# Designing a minibinder against a hymenopteran takeout protein

A phenylalanine on a helix, with a leucine-rich loop nearby, is the landmark of this site on Protein takeout from Hymenoptera. Every binding outcome here is a prediction drawn from a target–binder complex that is itself only modeled.

Target sequence: MKLEFGLTLTFIVLASTSELPSDFKICRRSDPNLAACFNEAGQKATIFLANGLKSLEVPPIEPLAIERMTVGETHGVVALKQDFRNIKLHGLTKGLKVTGYNIDFDKLVFKSLSFNPEISFDADYTIDGRLLLLPIRGNGKANITMYNMKSTNTYYGEKFEKNGEIYMKIKKFLVKLSPEKIHLHFSNLFNGDKLLGNQMNKFLNANSDLLFNEMRAPYEETFGNVFTKIANDVFSKVPFNKIFPE

Starting binder: GDSDDFDDPDDLLDEVMSAAERYVDDSDDEDSSRERIKIRLMKQFLDQLKDSEDFDPERFREIAIKLFIEFLS

Co-folded model of the target and the binder:
């Protein structure tokens, strides 16, 4: 009785941690419509992960919780350190459309385009530095909302062997972010000085395109690292040929 | 003149902007496009303060002088 229970439990755990749920769309590498299959599969997989996936220990991505993100100094007209904590990223799965999938299975290079109607970043923040000419300081709540976000996605895989099975890990996830419009709000700027705080938020929104263009690279790097981790929560736990069968 | 130097917010703004532009023009830096963007942003923010409903000439002077000092550093 104990041995049968122990064996049953062990078998169930091993099976559930090494397989994709049946809700995932599987695309065969030999499919003549492979790009269209992966557009749908990528979109469905992302939406399915909204509430996470216990069998692979993937946390929810809608909202995506990030404990901390530090955006270092940028080059150019913005010299600002940013520290964000208790981050919630909303909208990754809502109205998501994925297109343009292109895959090189010899080089393990995956390309796609994505569209999100609205991405909202909410966090506790600390900023200290200069927006060129203003000493800017604040410690409060931040919201950054990006509208009609178009993204180009490129990720690079590498095969590895584990326990006699072939897996893929994502080495690098490159994302280029092209929002149509950005809105920003930081509470409690300048120790609650209402004149400076209100005028700074107004100024930031009047110059949001310039600010995003100057800040683009560190944000793209940060999101690329986060997406690499999420992808590897799946890819490193399910054999390559179960994700990409012949 | 009609006023002392820098008592008038418009006169102060004009002097601060002129001084910032002279500083960049006197620079040995061949590519000054980033510094000229900084000048434009400084002017935009100071104009915004001047046009605010809560405009206070003493606060404006303090902020304008502080911004110019930060520009030089």
């Amino acid at each position: 009785m104990k041995l049968e229970f122990g064996l049953t439990l062990t078998f169930i755990v091993l099976a559930s941690t090494s397989e994709l749920p049946s809700d995932f769309k599987i695309c065969r590498r030999s499919d003549p419509n492979l790009a269209a299959c992966f557009n749908e599969a990528g979109q469905k997989a992302t939406i399915f992960l909204a509430n996470g996936l216990k069998s692979l220990e993937v946390p929810p991505i809608e909202p995506l919780a990030i404990e901390r993100m530090t955006v270092g100094e940028t080059h150019g007209v913005v010299a600002l350190k940013q520290d964000f904590r208790n981050i919630k990223l909303h909208g990754l799965t809502k109205g998501l459309k994925v297109t343009g999938y292109n895959i090189d299975f010899d080089k393990l290079v995956f390309k796609s385009l994505s569209f999100n109607p609205e991405i909202s970043f909410d966090a506790d923040y600390t900023i200290d530095g200069r927006l060129l000419l203003l000493p800017i300081r604040g410690n409060g709540k931040a919201n950054i909302t990006m509208y009609n976000m178009k993204s180009t996605n490129t990720y690079y895989g590498e095969k590895f062997e584990k326990n006699g099975e072939i897996y893929m890990k994502i080495k690098k996830f490159l994302v280029k972010l092209s929002p149509e419009k950005i809105h920003l709000h930081f509470s409690n700027l300048f120790n609650g000085d209402k004149l400076l705080g209100n005028q700074m938020n107004k100024f930031l929104n009047a110059n949001s395109d310039l600010l995003f263009n100057e800040m683009r690279a560190p944000y793209e790097e940060t999101f690329g690292n986060v997406f690499t981790k999420i992808a590897n929560d799946v890819f490193s736990k399910v054999p390559f040929n179960k994700i990409f069968p012949e | 003149g009609d006023s002392d130097d820098f008592d008038d917010p418009d006169d102060l703004l004009d002097e601060v902007m002129s001084a910032a532009e002279r500083y960049v023009d006197d620079s040995d830096d061949e590519d000054s496009s980033r510094e000229r963007i900084k000048i434009r942003l400084m002017k935009q923010f100071l104009d915004q303060l001047k046009d605010s409903e809560d405009f206070d000439p003493e606060r404006f002077r303090e902020i304008a002088i502080k911004l110019f000092i930060e520009f030089l550093s």

The binder has 73 residues, so any higher residue number below belongs to the target. Initially, binder helix 2 lies against the target's Phe203 and Gln199, while helix 3 reaches Leu134 and Leu196.

## Trial 1: Leu41 to Ile, Leu67 to Val

Predicted affinity is far lower, and no reliable complex emerges. Leu41 originally packs against the target's Leu132, Phe203 and Leu210, and Leu67 against Leu134. Both replacements remain hydrophobic but branch closer to the backbone, which may spoil the fit.

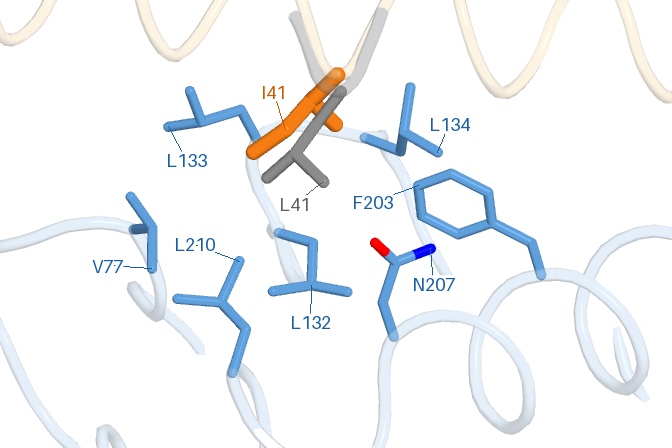
Leu41 to Ile near Leu132, Phe203 and Leu210, with the old side chain gray, the new one orange and target residues blue. Dashes in these pictures mark polar contacts in a single prediction; some don't hold up in repeat predictions, and the text doesn't count them.

## Trial 2: Leu41 to Asp, Glu70 to Met

The pair is predicted to be severely damaging, leaving the binder's placement uncertain. Asp41 brings a charge to a position surrounded by nonpolar target residues, which is probably costly. Met70 also cannot make Glu70's salt bridge to Arg130.

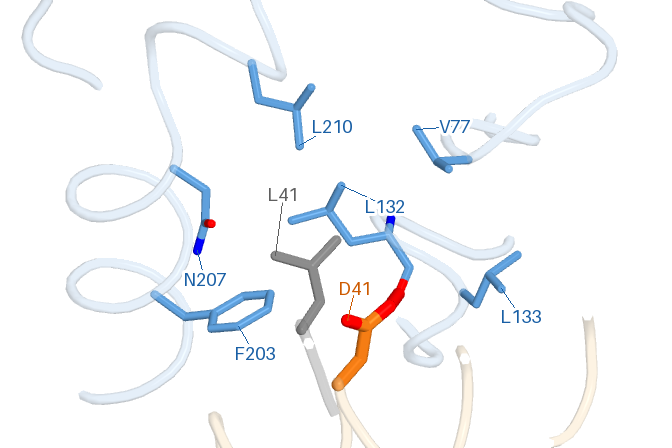
Leu41 to Asp beside the target's Leu132, Phe203 and Leu210.

## Trial 3: Gln48 to Arg, Ile63 to Val

Computed binding goes down, with no dependable pose. Gln48 hydrogen-bonds to Gln199, including its backbone, and rests against Lys202 and Phe203. Arginine may be too long for those bonds and unwelcome beside lysine. Val63 shortens the side chain touching Leu196.

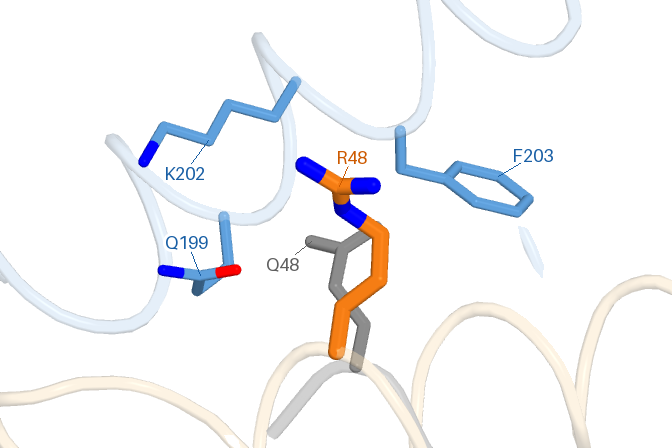
Gln48 to Arg with the target's Gln199, Lys202 and Phe203.

## Trial 4: Tyr23 to Lys, Arg59 to Lys

These mutations give a predicted gain, and both carry forward. Lys59 preserves the salt bridge to Asp193, and neither residue at position 23 steadily touches the target. Elsewhere, binder Leu49 picks up Leu196 while Gln48 loses its packing on Gln199. These small shifts leave the gain largely unexplained.

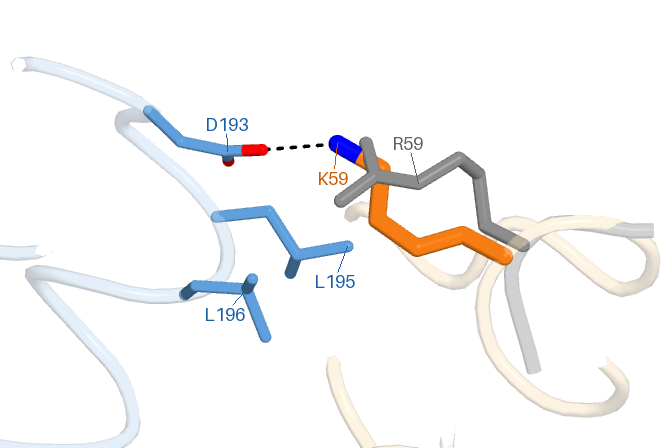
Arg59 to Lys near the target's Asp193, Leu195 and Leu196.

## Trial 5: Met42 to Gln, Phe45 to Leu, Lys59 to Arg, Lys66 to Arg

A large predicted loss follows, and the binder cannot be placed reliably. Phe45 spans the target's Leu134, Gln199, Met200 and Phe203, a surface leucine probably cannot cover. The other changes look milder: Met42 only grazes Leu132, Lys66 has no steady contact, and Arg59 has paired with Asp193 before.

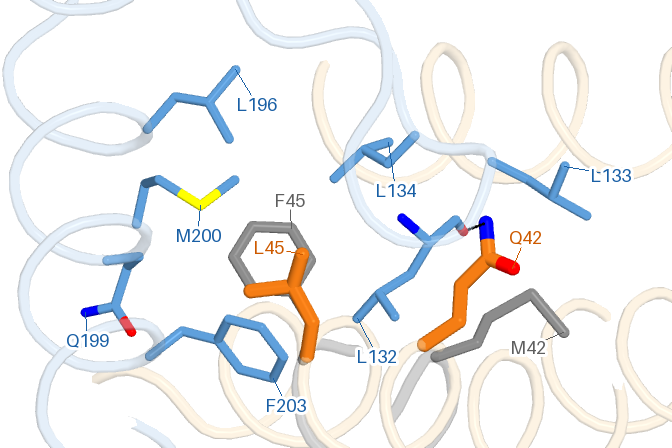
Phe45 to Leu and Met42 to Gln among the target's Leu132, Leu134, Met200 and Phe203.

## Trial 6: Arg34 to Leu, Phe45 to Leu

Computed binding drops steeply, again without a trustworthy complex. Losing the aromatic ring is the common thread with trial 5, but Leu34 also gives up Arg34's salt bridge to Glu214, so the blame may be shared.

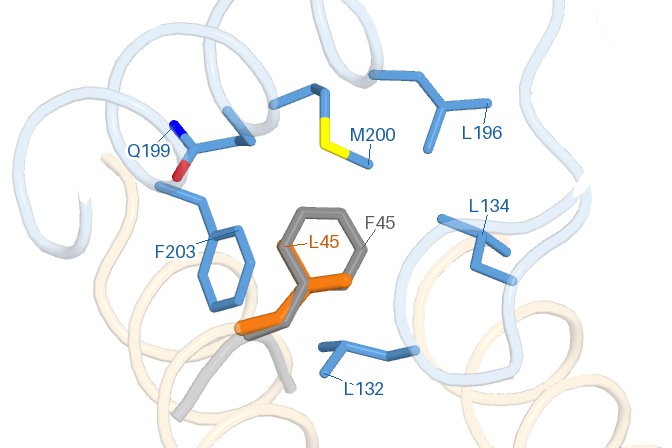
Phe45 to Leu facing the target's Gln199, Met200 and Phe203.

## Trial 7: Met42 to Ile, Ile63 to Val, Leu67 to Ile, Glu70 to Gly

The combination is predicted to be advantageous and becomes the best design so far. Ile42 packs against Leu132 and Leu133, Val63 touches Leu134 as well as Leu196, and Ile67 keeps Leu133 and Leu134. Better coverage of this leucine loop plausibly outweighs Gly70's loss of the Arg130 salt bridge. Val63's presence here also points toward Arg48 as the problem in trial 3.

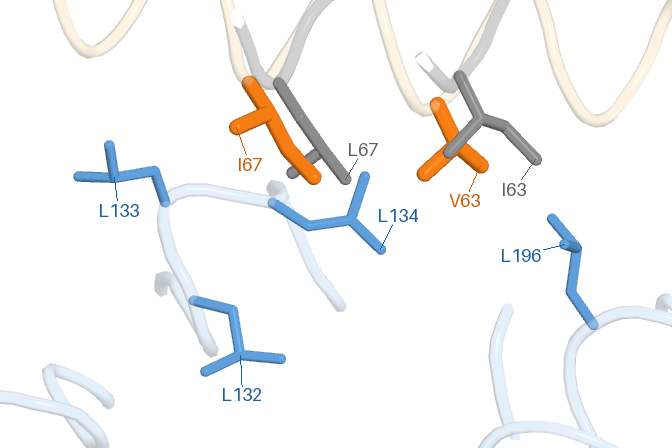
Leu67 to Ile and Ile63 to Val near the target's Leu133, Leu134 and Leu196.

## Trial 8: Ile42 to Met, Leu49 to Ser, Asp56 to Thr

Predicted affinity is much lower. Met42 loses Leu132 and Leu133, Ser49 only brushes Gln199 where leucine covered it and Leu196, and Thr56 loses a faint contact with Leu195. New contacts elsewhere, including a hydrogen bond from binder Ser52 to Gln199, apparently cannot replace the missing hydrophobic packing.

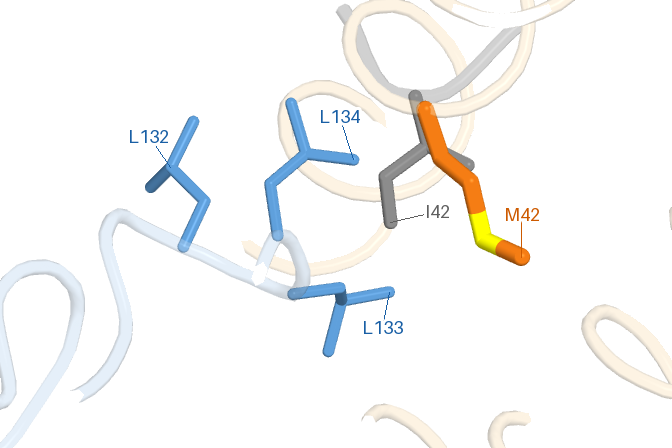
Ile42 to Met beside the target's Leu132, Leu133 and Leu134.

## Trial 9: Asp56 to Ile, Ile67 to Val

The result is a predicted loss. Ile56 packs against Leu195, which aspartate scarcely reached, but the smaller Val67 keeps only Leu134 and lets go of Leu133. Bulk at position 67 may matter more than the added contact.

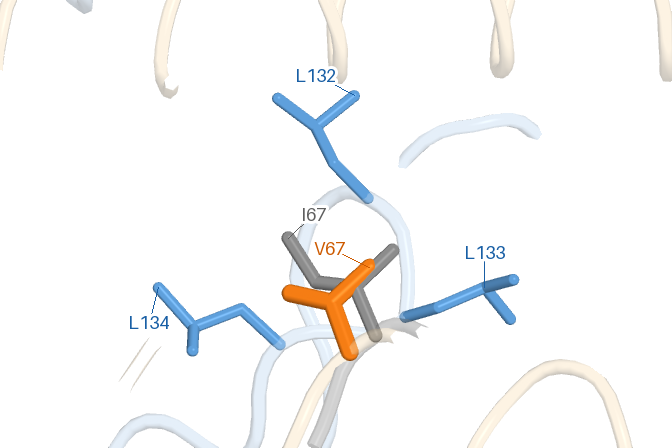
Ile67 to Val alongside the target's Leu132, Leu133 and Leu134.

## Trial 10: Ala20 to Met, Ile37 to Leu, Lys38 to Leu

Computed binding goes up, and all three mutations are kept. Leu38 packs against Val77, Leu132 and Leu133, which lysine only skimmed; a nonpolar side chain likely suits that patch better. Leu37 settles onto Leu210 as binder Leu41 loses that contact. Met20, like the alanine, makes no steady target contact.

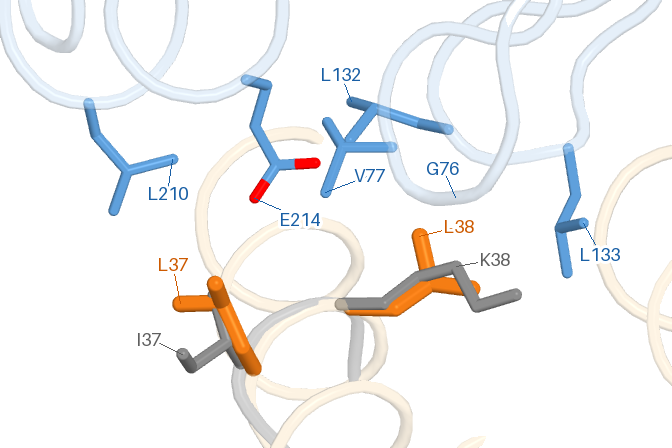
Lys38 to Leu and Ile37 to Leu with the target's Val77, Leu132, Leu133 and Leu210.

## Trial 11: Ser3 to Pro, Lys66 to Thr

Both are predicted to be tolerated, with no real gain, so neither is kept. Position 3 has no steady target contact either way. Thr66 retains lysine's packing on Leu134 and adds Pro135, to no apparent benefit.

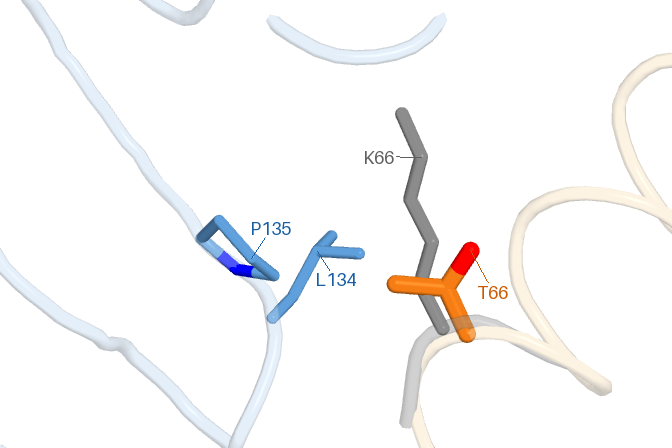
Lys66 to Thr next to the target's Leu134 and Pro135.

## Trial 12: Phe45 to Gly, Gln48 to Asn, Leu49 to Met

Predicted affinity falls sharply, and the binding pose is unresolved. Gly45 removes the ring lying against Met200 and Phe203 and probably weakens helix 2. Asn48 may be too short to hydrogen-bond to Gln199, while Met49 alters the side chain covering Leu196.

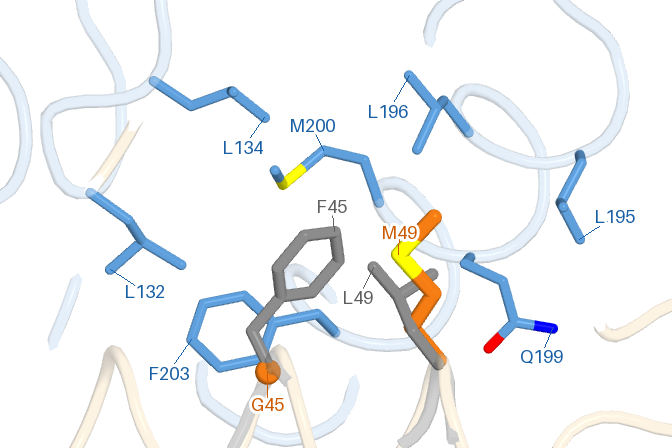
Phe45 to Gly and Leu49 to Met, overlaid on the earlier design's pose, near the target's Leu196, Gln199 and Phe203.

## Trial 13: Leu38 to Trp, Leu41 to Val, Leu49 to His

The set is predicted to be highly damaging and yields no convincing complex. Tryptophan may crowd the Val77–Leu132–Leu133 patch, valine may fall short of Phe203, and histidine brings polarity to a position facing Leu196.

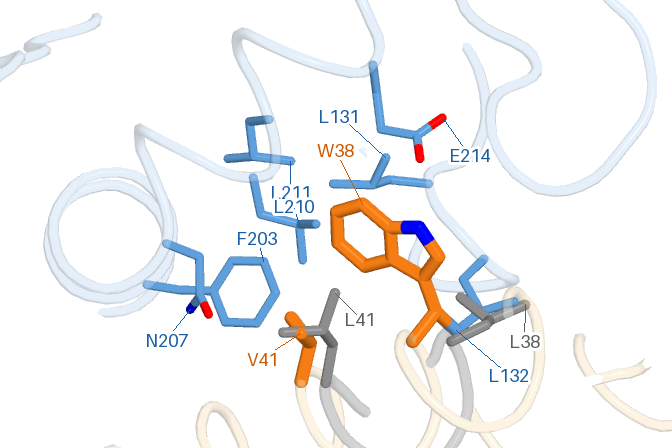
Leu38 to Trp and Leu41 to Val with the target's Leu132, Phe203 and Leu210.

## Trial 14: Asp54 to Trp, Asp56 to Leu, Gly70 to Tyr

Computed binding declines. Trp54 and Leu56 hardly reach Leu195, just like the aspartates, so they may add mostly exposed hydrophobic surface. Tyr70 gains packing on Arg130 and Leu133, while binder Lys59 loses Leu196. The contacts offer no clear cause.

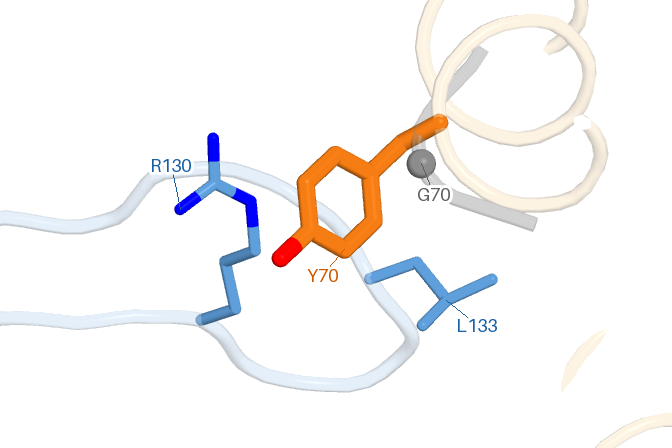
Gly70 to Tyr beside the target's Arg130 and Leu133.

## Trial 15: Val63 to Ile, Lys66 to Thr, Ile67 to Arg

The predicted loss is large. Arg67 hydrogen-bonds to the Leu132 backbone but puts a charge against Leu132 and Leu134, making it the likeliest cause. Ile63 keeps valine's partners, and Thr66, tolerated earlier, here loses Leu134. Binder Lys59 also slips off Leu195 and Leu196.

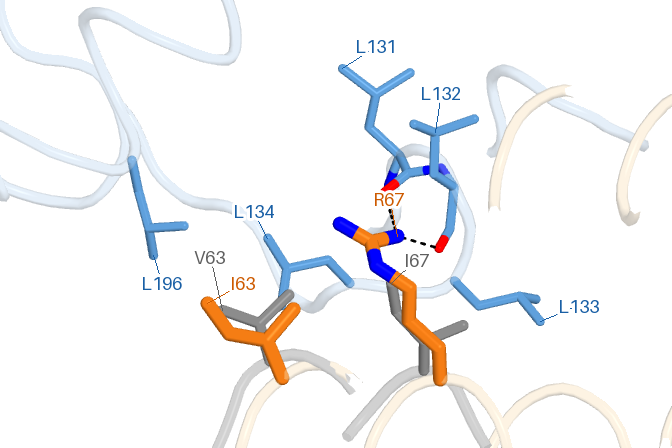
Ile67 to Arg and Val63 to Ile near the target's Leu132, Leu134 and Leu196.

## Trial 16: Asp29 to Ser, Lys66 to Thr

Predicted affinity is essentially unchanged, and the best design so far stands. Loop position 29 has no steady target contact before or after. Thr66 again touches Leu134 and Pro135, suggesting some freedom at this position.

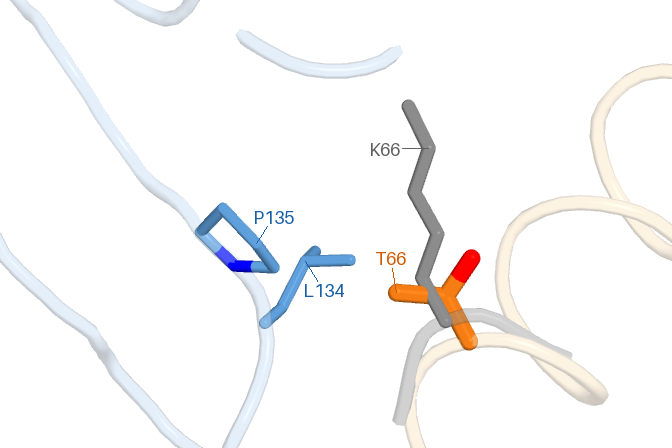
Lys66 to Thr with the target's Leu134 and Pro135.

## Trial 17: Arg34 to Phe, Phe45 to Tyr, Lys59 to His, Ile67 to Val

Computed binding plunges, with no credible placement. Phe34 cannot form the Glu214 salt bridge, and the mostly neutral His59 is a poor partner for Asp193. Tyr45 adds a hydroxyl in largely nonpolar surroundings, and Val67 trims the side chain on Leu134. Any of these could contribute.

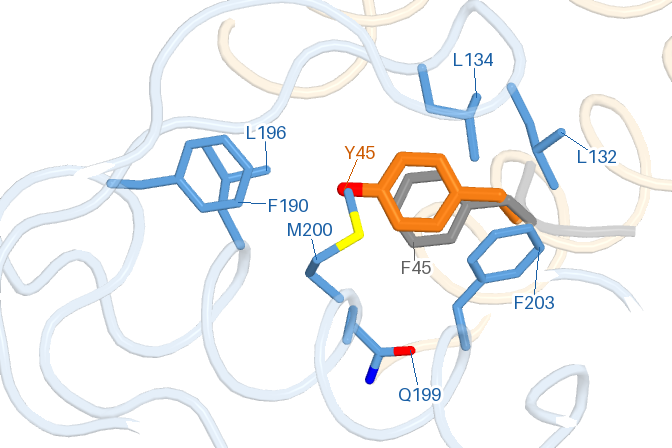
Phe45 to Tyr among the target's Leu132, Met200 and Phe203.

## Trial 18: Lys59 to Asp, Lys66 to Gly, Ile67 to Leu, Phe71 to Leu

Predicted affinity is far lower. Asp59 sits close to the target's Asp193, probably turning attraction into repulsion. Gly66 loses Leu134 and Leu71 retains only a light touch on Leu133, although Leu67 packs against both.

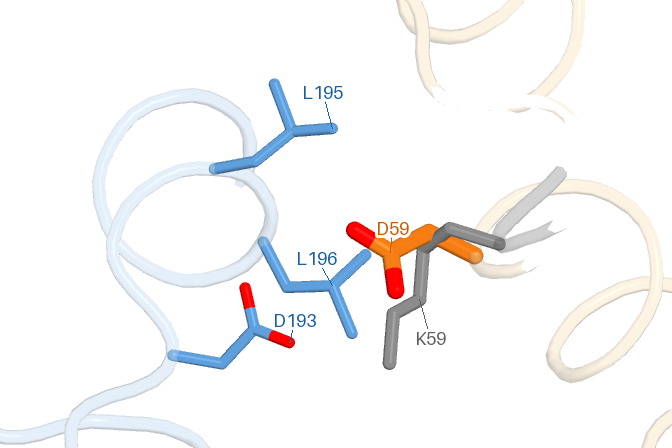
Lys59 to Asp near the target's Asp193, Leu195 and Leu196.

## What this target wants from a binder

The best design overall comes from trial 10 and includes the mutations of trials 4 and 7. Its interface is modeled with confidence, and its predicted binding is far better than the starting binder's.

Final binder: GDSDDFDDPDDLLDEVMSAMERKVDDSDDEDSSRERLLIRLIKQFLDQLKDSEDFDPEKFREVAIKIFIGFLS

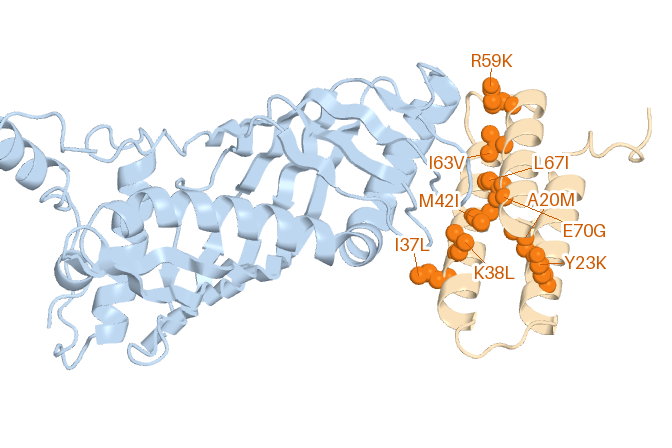
The final complex, with the target pale blue, the binder pale orange and side chains that differ from the start as orange spheres.

The predictions favor a hydrophobic face on binder helix 2: Phe45 against the target's Met200 and Phe203, Leu41 against Val77 and Phe203, and Leu49 against Leu196. Every variant that changes one of these three fares much worse, though always alongside other mutations. Medium-sized aliphatic side chains appear to suit the remaining patches, with Leu37 on Leu210, and Leu38, Ile42, Val63 and Ile67 along the Leu132–Leu134 loop, which Phe71 also touches.

Around this core, the models favor Gln48 for hydrogen bonding to Gln199, and positive charges at binder positions 34 and 59 for Glu214 and Asp193. They argue against charges at 41 or 67, an acid at 59, smaller side chains at 41, 45 or 67, and extra hydrophobic bulk at loop positions 54 and 56.